The starting design was a 113-residue nanobody modelled against the helices of a MalT-like TPR region domain-containing protein from Methylomonas.

Target sequence, possibly a single domain of the protein: MAKRDSQLGSNYSADTASGPIGQRVATLQREAGKYKGENFPAAVTCLQEAAELMRQHPSYYPLERWLRLPMLLQQVGRFDEAIEEFHRLLNETDERVKHEVTRQSPAIRLKFVHLNYFQIYKKMSLACKRQKLVNQAKQYALLADQHYQAFLDMSVDSCCYRKSSARYTNNDF

Starting nanobody: QVQLQESGGGLVQPGGSLRLSCAASGTISGFNAAGWYRQAPGKERELVASIGGFGATVYAESVEGRFTISRDNVKNTLYLQMNSLKPEDTAMYYCRDFNSGSWGQGTQVTVSS

Predicted complex (target, then binder):
């Protein structure tokens, strides 16, 4: 029937950090959206400031908010910086997943580490494709598929994960 | 901060092999995500190999099957094994730590008969 759990994962009060830092991050990300198309340097600055605050004040932020910075960097031709940021996000996955799951078992965290890697590698593949790096794009796509399969192969109760608004799978919980 | 120092470059004949090393020091506890870049005279710098969080490796088409990236996090060292070297591999080679964004100073590889 309906994808209620996925839609509930898009519930904004449950999906984002609250308080002054969370509000500042949301403001910066919204301002970046307003600058896109007319002032790309300002949009990048806003997303860089948001990412710094998110790192300095760890909390739950959906992965798609983290991914905005490297995707914008790639869009404006700063490809080496985009790759650096993608790899930084991969490196930080264990910490990010701690905030995404409601129970801290190694199996639950590993399952959602794989989901994080799938989403990041999928964006890296897209970035490479846009840069005409076909071989690297294929390799990242393969890595993404491998992690998605690993995610599917691990069985955990869906209540163990704080849903983001991301639509990374059509699985029922 | 992170300081990176490459070594292992030199002059080699076509078909030869070299192993590049990149030693990391400072506030780094081994490499997690890192890469090797190269820049030939008059060309833009290109990423030729990278290694990521689960040890996954990615290569540019021009070096796949000939080059191997690896790391030893006990020694805080990133490696690039280069086999079946060609004149077109002649370049300055740089390592980069993706977490800090730091670059090394580079080591020259020259493939010439």
């Amino acid at each position: 029937m309906a994808k209620r759990d996925s839609q509930l994962g898009s519930n904004y009060s449950a999906d984002t950090a609250s308080g002054p830092i969370g509000q500042r991050v949301a403001t910066l990300q919204r301002e970046a959206g307003k600058y896109k198309g007319e002032n790309f340097p300002a949009a990048v600055t806003c997303l860089q400031e948001a990412a710094e605050l998110m790192r300095q004040h760890p909390s739950y932020y959906p992965l798609e908010r983290w991914l905005r910075l490297p995707m914008l960097l790639q869009q404006v031709g700063r490809f080496d910086e985009a790759i650096e940021e993608f790899h930084r996000l991969l490196n930080e996955t264990d910490e990010r997943v701690k905030h995404e799951v409601t129970r801290q078992s190694p199996a639950i965290r590993l399952k959602f580490v794989h989901l994080n890697y799938f989403q990041i590698y999928k964006k890296m593949s897209l970035a490479c494709k846009r840069q005409k790096l076909v071989n690297q794009a294929k390799q990242y796509a393969l890595l993404a598929d491998q992690h998605y399969q690993a995610f599917l192969d691990m069985s955990v109760d869906s209540c163990c994960y704080r849903k983001s608004s991301a639509r990374y799978t059509n699985n029922d919980f | 901060q992170v300081q990176l120092q490459e070594s292992g470059g030199g002059l080699v004949q076509p078909g030869g092999s070299l192993r590049l090393s990149c030693a990391a020091s400072g506030t780094i506890s081994g490499f997690n995500a890192a890469g090797w870049y190269r820049q030939a005279p008059g060309k833009e710098r290109e990423l030729v190999a990278s290694i990521g969080g689960f040890g996954a490796t990615v290569y540019a088409e021009s070096v796949e099957g000939r080059f191997t990236i690896s790391r030893d996090n006990v020694k805080n060292t990133l490696y690039l094994q280069m086999n079946s070297l060609k004149p077109e591999d002649t370049a300055m080679y740089y390592c980069r730590d993706f977490n800090s964004g730091s670059w090394g100073q580079g080591t020259q590889v020259t493939v010439s008969s």

Residues are numbered sequentially along each chain, not by an antibody scheme. All structures and binding outcomes described here came from computation, and none was measured.

The binder's CDR1 and CDR3 faced one helical stretch. In CDR1, N32 hydrogen-bonded to target N91 and A33 rested on H87. In CDR3, R96 formed a salt bridge with target E84, F98 lay against I83 and H87, and N99 and G101 added hydrogen bonds. CDR2 covered a second patch, with F54 against target V113, Y117 and H147, A56 against L143, and V58 among Q136, Q139 and Y140. The backbone of binder Y59 bonded to target N135 and Q139, and framework residues E61 and E64 also met N135.

## Mutant 1: A56→P

Proline replaced binder A56, whose methyl group touched target L143. The modelled interaction became much weaker, and the starting design remained the running best. No reliable pose emerged. Proline restricts the backbone and lacks an amide hydrogen, so it may have distorted CDR2.

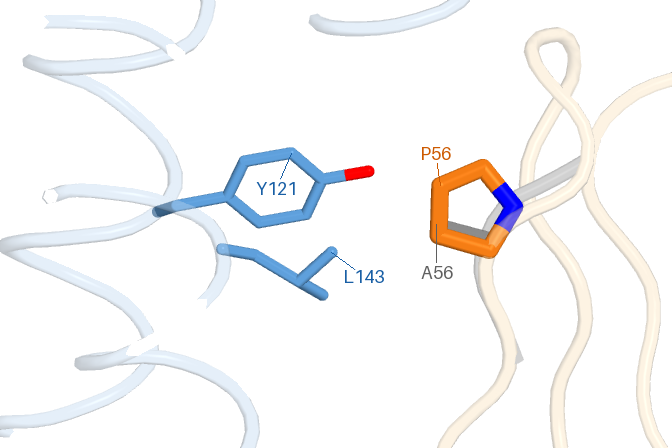
A56→P overlaid on the earlier pose near target Y121 and L143, with the old side chain gray, the new one orange and target residues blue. The close-ups each come from a single predicted structure, whose polar contacts are dashed; some don't hold up in repeat predictions, and the text doesn't count them.

## Mutant 2: A33→N and G53→L

Two small binder residues were enlarged: A33, which rested on target H87, and G53, which only grazed Y117. The pair weakened the modelled interaction and was dropped. The nanobody could not be placed with confidence, and either larger side chain might have crowded the interface.

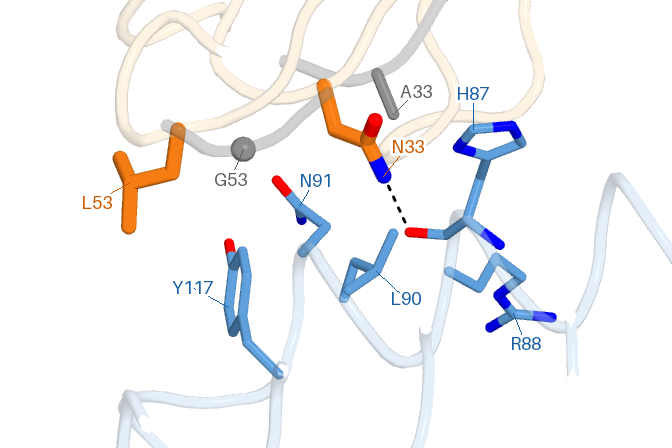
A33→N and G53→L with target H87, R88, L90, N91 and Y117.

## Mutant 3: F54→Y and F98→G

Binder F54, against target V113, Y117 and H147, gained a hydroxyl, while F98, against I83 and H87, lost its side chain. The result was a far weaker modelled interaction, and neither replacement was kept. There was no dependable pose to inspect. Removing the ring at 98 was a plausible cause, though the two effects could not be separated.

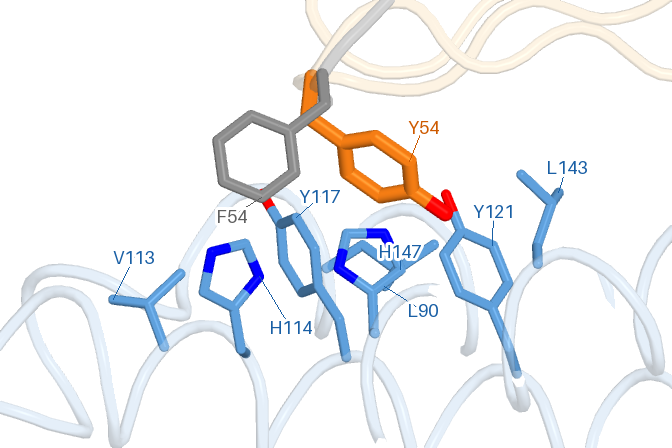
F54→Y overlaid on the earlier pose among target residues including V113, Y117 and H147.

## Mutant 4: V58→A

Binder V58, nestled among target Q136, Q139 and Y140, was trimmed to alanine. The modelled interaction weakened sharply, so valine stayed. Although the mutant's placement was uncertain, alanine was probably too small to fill the space that valine had occupied.

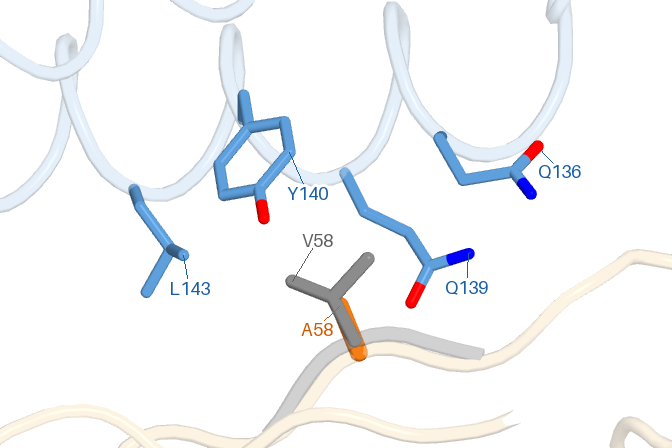
V58→A overlaid on the earlier pose beside target Q136, Q139, Y140 and L143.

## Mutant 5: F54→T

Threonine took the place of binder F54, whose ring touched target V113, Y117 and H147. The modelled interaction grew stronger, and this mutant became the running best. T54 touched only Y117, while binder framework residue Y37 gained a contact with target D80. Removing the rigid ring may have let the nanobody settle more favorably as a whole.

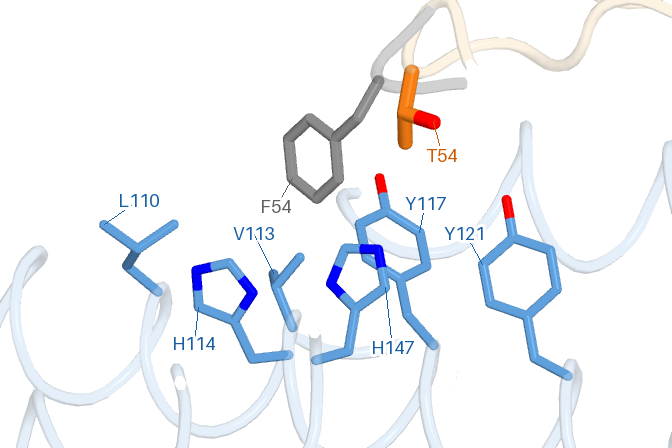
F54→T among target residues including V113, Y117, Y121 and H147.

## Mutant 6: V58→Y and Y59→F

Binder V58, against target Q136, Q139 and Y140, became tyrosine, and Y59, whose backbone bonded to N135 and Q139, became phenylalanine. Compared with the running best, the modelled interaction was much weaker, and both were discarded. No convincing complex was predicted. A ring at 58 may have been too bulky, but the hydroxyl lost at 59 could also have mattered.

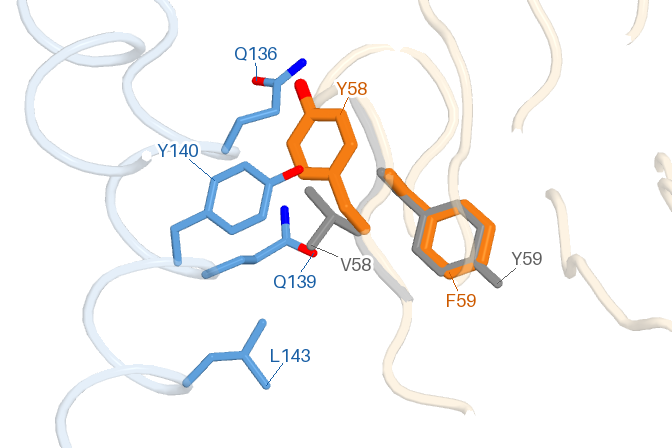
V58→Y and Y59→F overlaid on the earlier pose near target Q136, Q139, Y140 and L143.

## Mutant 7: G101→S

Serine replaced binder G101, which in the running best only brushed target E84 and R88. This made the modelled interaction weaker, and glycine was retained. S101 formed a hydrogen bond to R88, but the bonds from binder N32 to target N91 and from the binder's N99 backbone to R88 disappeared. In this setting, the new bond apparently did not repay those losses.

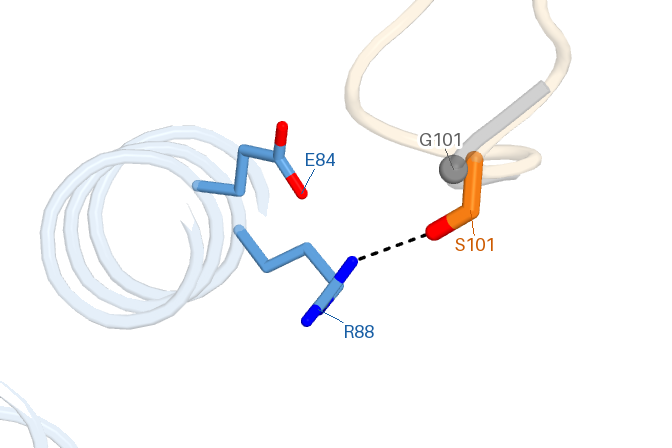
G101→S beside target E84 and R88.

## Mutant 8: T54→M and R96→K

Binder T54, touching target Y117, became methionine, and R96, salt-bridged to E84, became lysine. Together they strengthened the modelled interaction and gave a new running best. M54 reached H147 as well as Y117, while K96 preserved the salt bridge and also lay against E84. Flexible methionine may suit those aromatic side chains, and lysine may fit the glutamate more closely, but neither replacement could be credited alone.

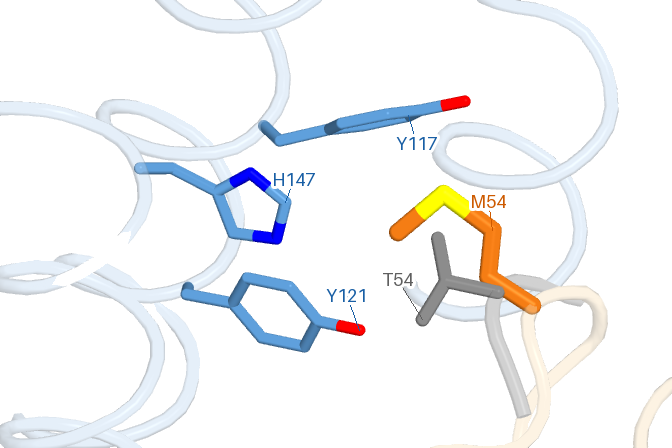
T54→M with target Y117, Y121 and H147.

## Mutant 9: G101→S

Binder G101, now in light contact with target E84 alone, was changed to serine in the design carrying M54 and K96. The modelled interaction became stronger, and the serine joined the running best. Its hydrogen bond went to E84, whereas in mutant 7 it had gone to R88. Lysine at 96 may have left E84 more accessible, although position 54 also differed. The value of the same replacement thus depended on the rest of the binder.

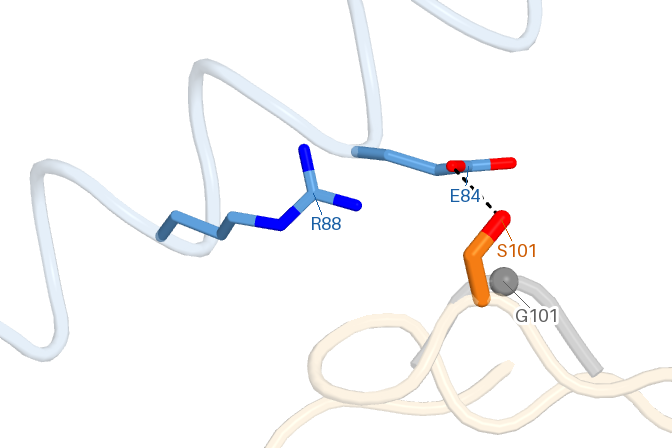
G101→S shown with target E84 and R88.

## Mutant 10: V58→I and K96→R

Binder V58, among target Q136, Q139 and Y140, was lengthened by one carbon, and K96, paired with E84, reverted to arginine. A much weaker modelled interaction followed, leaving the running best unchanged. I58 touched the same residues, and R96 kept the salt bridge but lost the close packing on E84. Crowding at 58 or a poorer fit at 96 was possible, though the contacts hardly explained so large a decline.

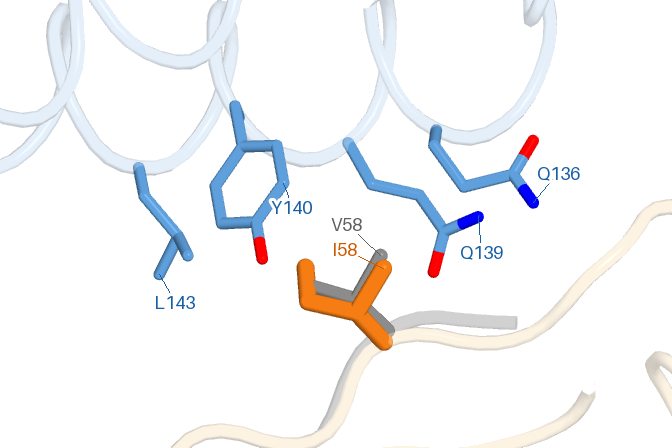
V58→I beside target Q136, Q139, Y140 and L143.

## Mutant 11: F98→Y

A hydroxyl was added to binder F98, which lay against target I83, E84 and H87 and bonded to R88 through its backbone. The modelled interaction weakened, and phenylalanine was kept. Y98 still touched E84 and H87 but lost I83 and the R88 bond, and binder M54 lost a contact it had by then made with target Y121. The polar hydroxyl probably suited the nonpolar I83 poorly and shifted the ring.

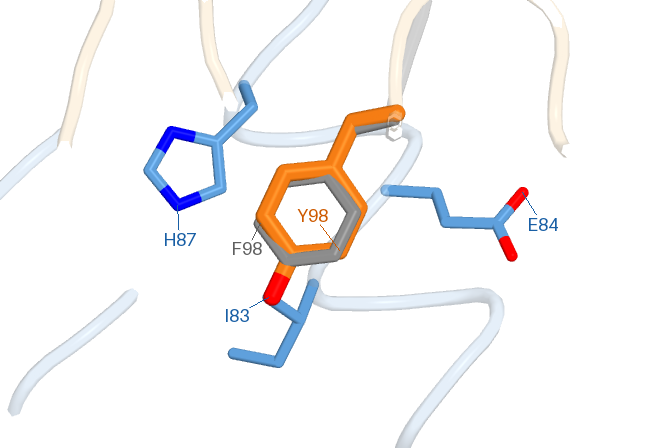
F98→Y with target I83, E84 and H87.

## Mutant 12: F98→I

Isoleucine replaced the same binder F98, the partner of target I83, E84, H87 and R88. This left the modelled interaction far weaker and was not carried forward. The predicted arrangement was unreliable, but a shorter, branched side chain presumably could not match the flat ring's fit against I83 and H87.

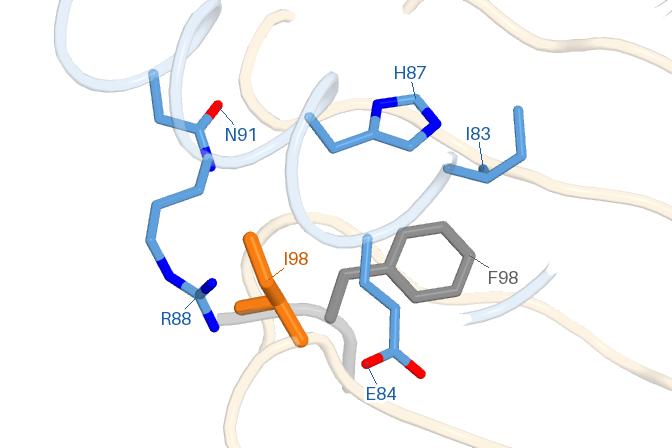
F98→I near target I83, E84, H87, R88 and N91.

## Mutant 13: Y59→L

Binder Y59, which engaged target N135 and Q139 through its backbone, became leucine. The modelled interaction came out weaker, so tyrosine remained. L59 made the same backbone bonds, and the contacts therefore offered no explanation. The tyrosine ring may have helped support the nanobody's own structure.

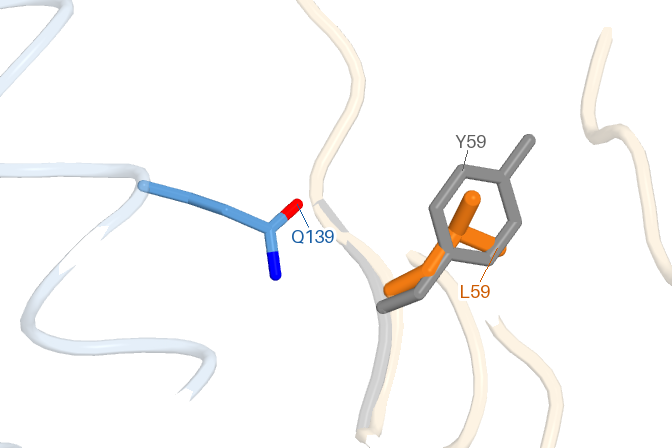
Y59→L beside target Q139.

## Mutant 14: N32→Y and Y59→I

Tyrosine replaced binder N32, hydrogen-bonded to target N91, and isoleucine replaced Y59, backbone-bonded to N135 and Q139. The modelled interaction weakened greatly, and the mutant was set aside. Y32 scarcely reached N91, and I59 bonded only to Q139. Binder M54 also lost target Y121, and F98 lost I83. Losses in both patches suggested that the whole nanobody had shifted, through either replacement or both.

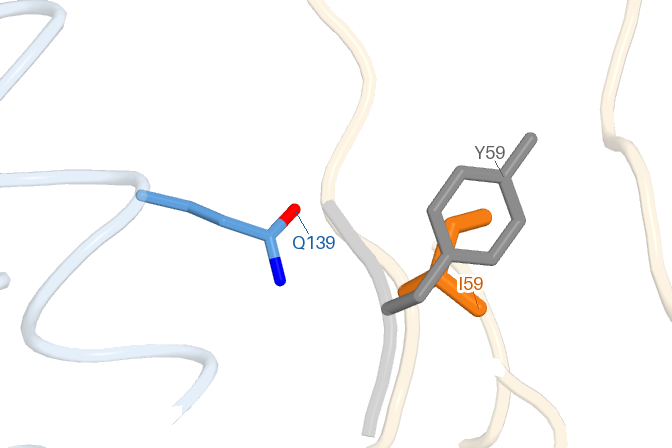
Y59→I beside target Q139.

## Mutant 15: S101→T

Binder S101, hydrogen-bonded to target E84, was exchanged for threonine. The running best stood, as the modelled interaction became much weaker. No trustworthy pose was found. Since threonine retains a hydroxyl, its extra methyl group was the likely difficulty, crowding the site or straining the loop.

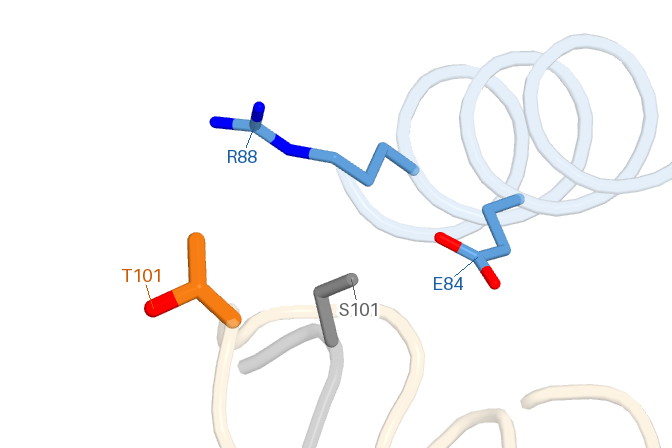
S101→T with target E84 and R88.

## Mutant 16: V58→M and F98→L

Binder V58, against target Q136, Q139 and Y140, became methionine, and F98, against I83, E84 and H87, became leucine. With both in place the modelled interaction was far weaker, and neither was adopted. The binding geometry was left uncertain. Both side chains remained hydrophobic, which suggested that shape mattered at one or both sites.

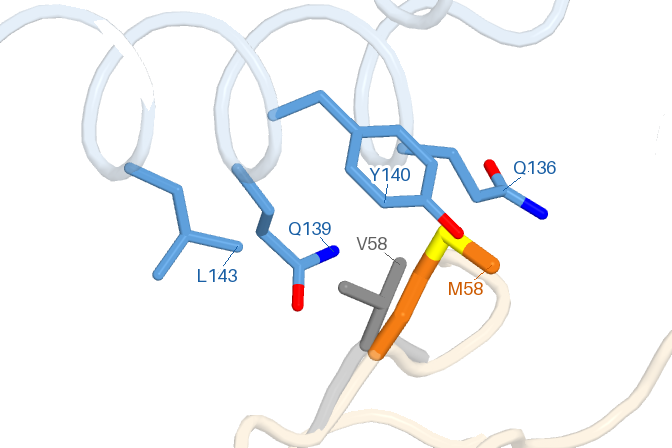
V58→M overlaid on the earlier pose near target Q136, Q139, Y140 and L143.

## Mutant 17: F98→N and S101→E

Asparagine replaced binder F98, which covered target I83, E84 and H87, and glutamate replaced S101, which bonded to E84. These replacements made the modelled interaction much weaker and were rejected. The prediction did not settle on a credible pose. Losing the ring and bringing a negative charge near E84 were both plausible causes.

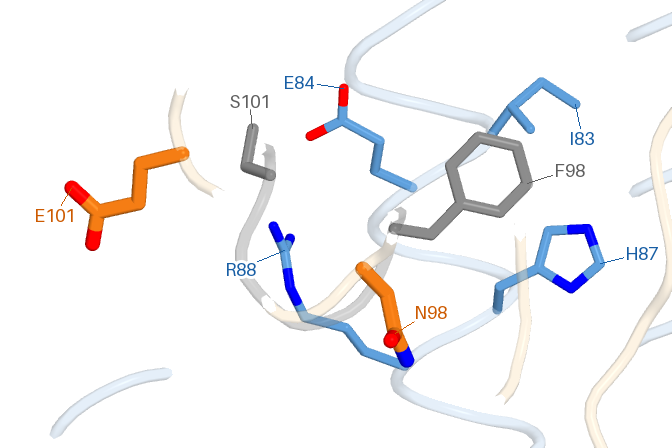
F98→N and S101→E overlaid on the earlier pose with target I83, E84, H87 and R88.

## The resulting design and the target's preferences

The overall best design was mutant 9, which carried F54→M, R96→K and G101→S and had a far stronger modelled interaction than the start, with a confidently predicted interface.

Final nanobody: QVQLQESGGGLVQPGGSLRLSCAASGTISGFNAAGWYRQAPGKERELVASIGGMGATVYAESVEGRFTISRDNVKNTLYLQMNSLKPEDTAMYYCKDFNSSSWGQGTQVTVSS

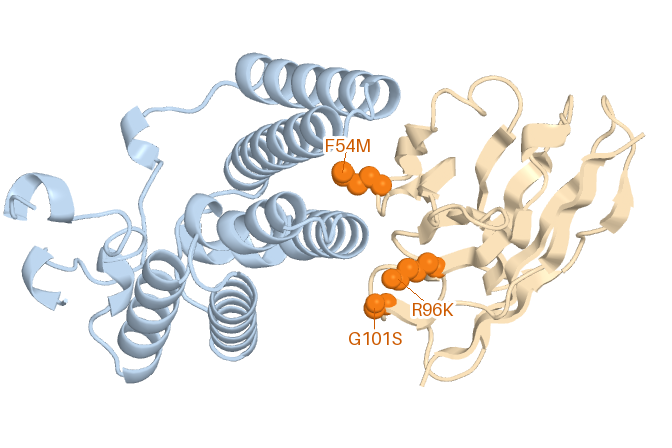
The whole final complex, with the target pale blue, the binder pale orange and the side chains that differ from the start as orange spheres.

The predictions favored a binder that held both helical patches. On the first, they preferred phenylalanine at 98 against target I83 and H87, with lysine at 96 and serine at 101 both engaging the acidic E84. Serine helped only once M54 and K96 were present. Binder N32, A33 and Y37 added contacts with target N91, H87 and D80, respectively.

On the second patch, the favored design placed flexible methionine at 54 against target Y117 and Y121, although its benefit was never separated from that of K96. It kept a small alanine at 56 against L143, a compact valine at 58 among Q136, Q139 and Y140, and tyrosine at 59, with its backbone bonded to N135 and Q139.

The predictions argued against proline at 56, alanine at 58, leucine at 59, tyrosine or isoleucine at 98, and threonine at 101. Larger residues at 32, 33, 53 and 58, and glutamate at 101, also appeared unfavorable, though each was tested only alongside another replacement.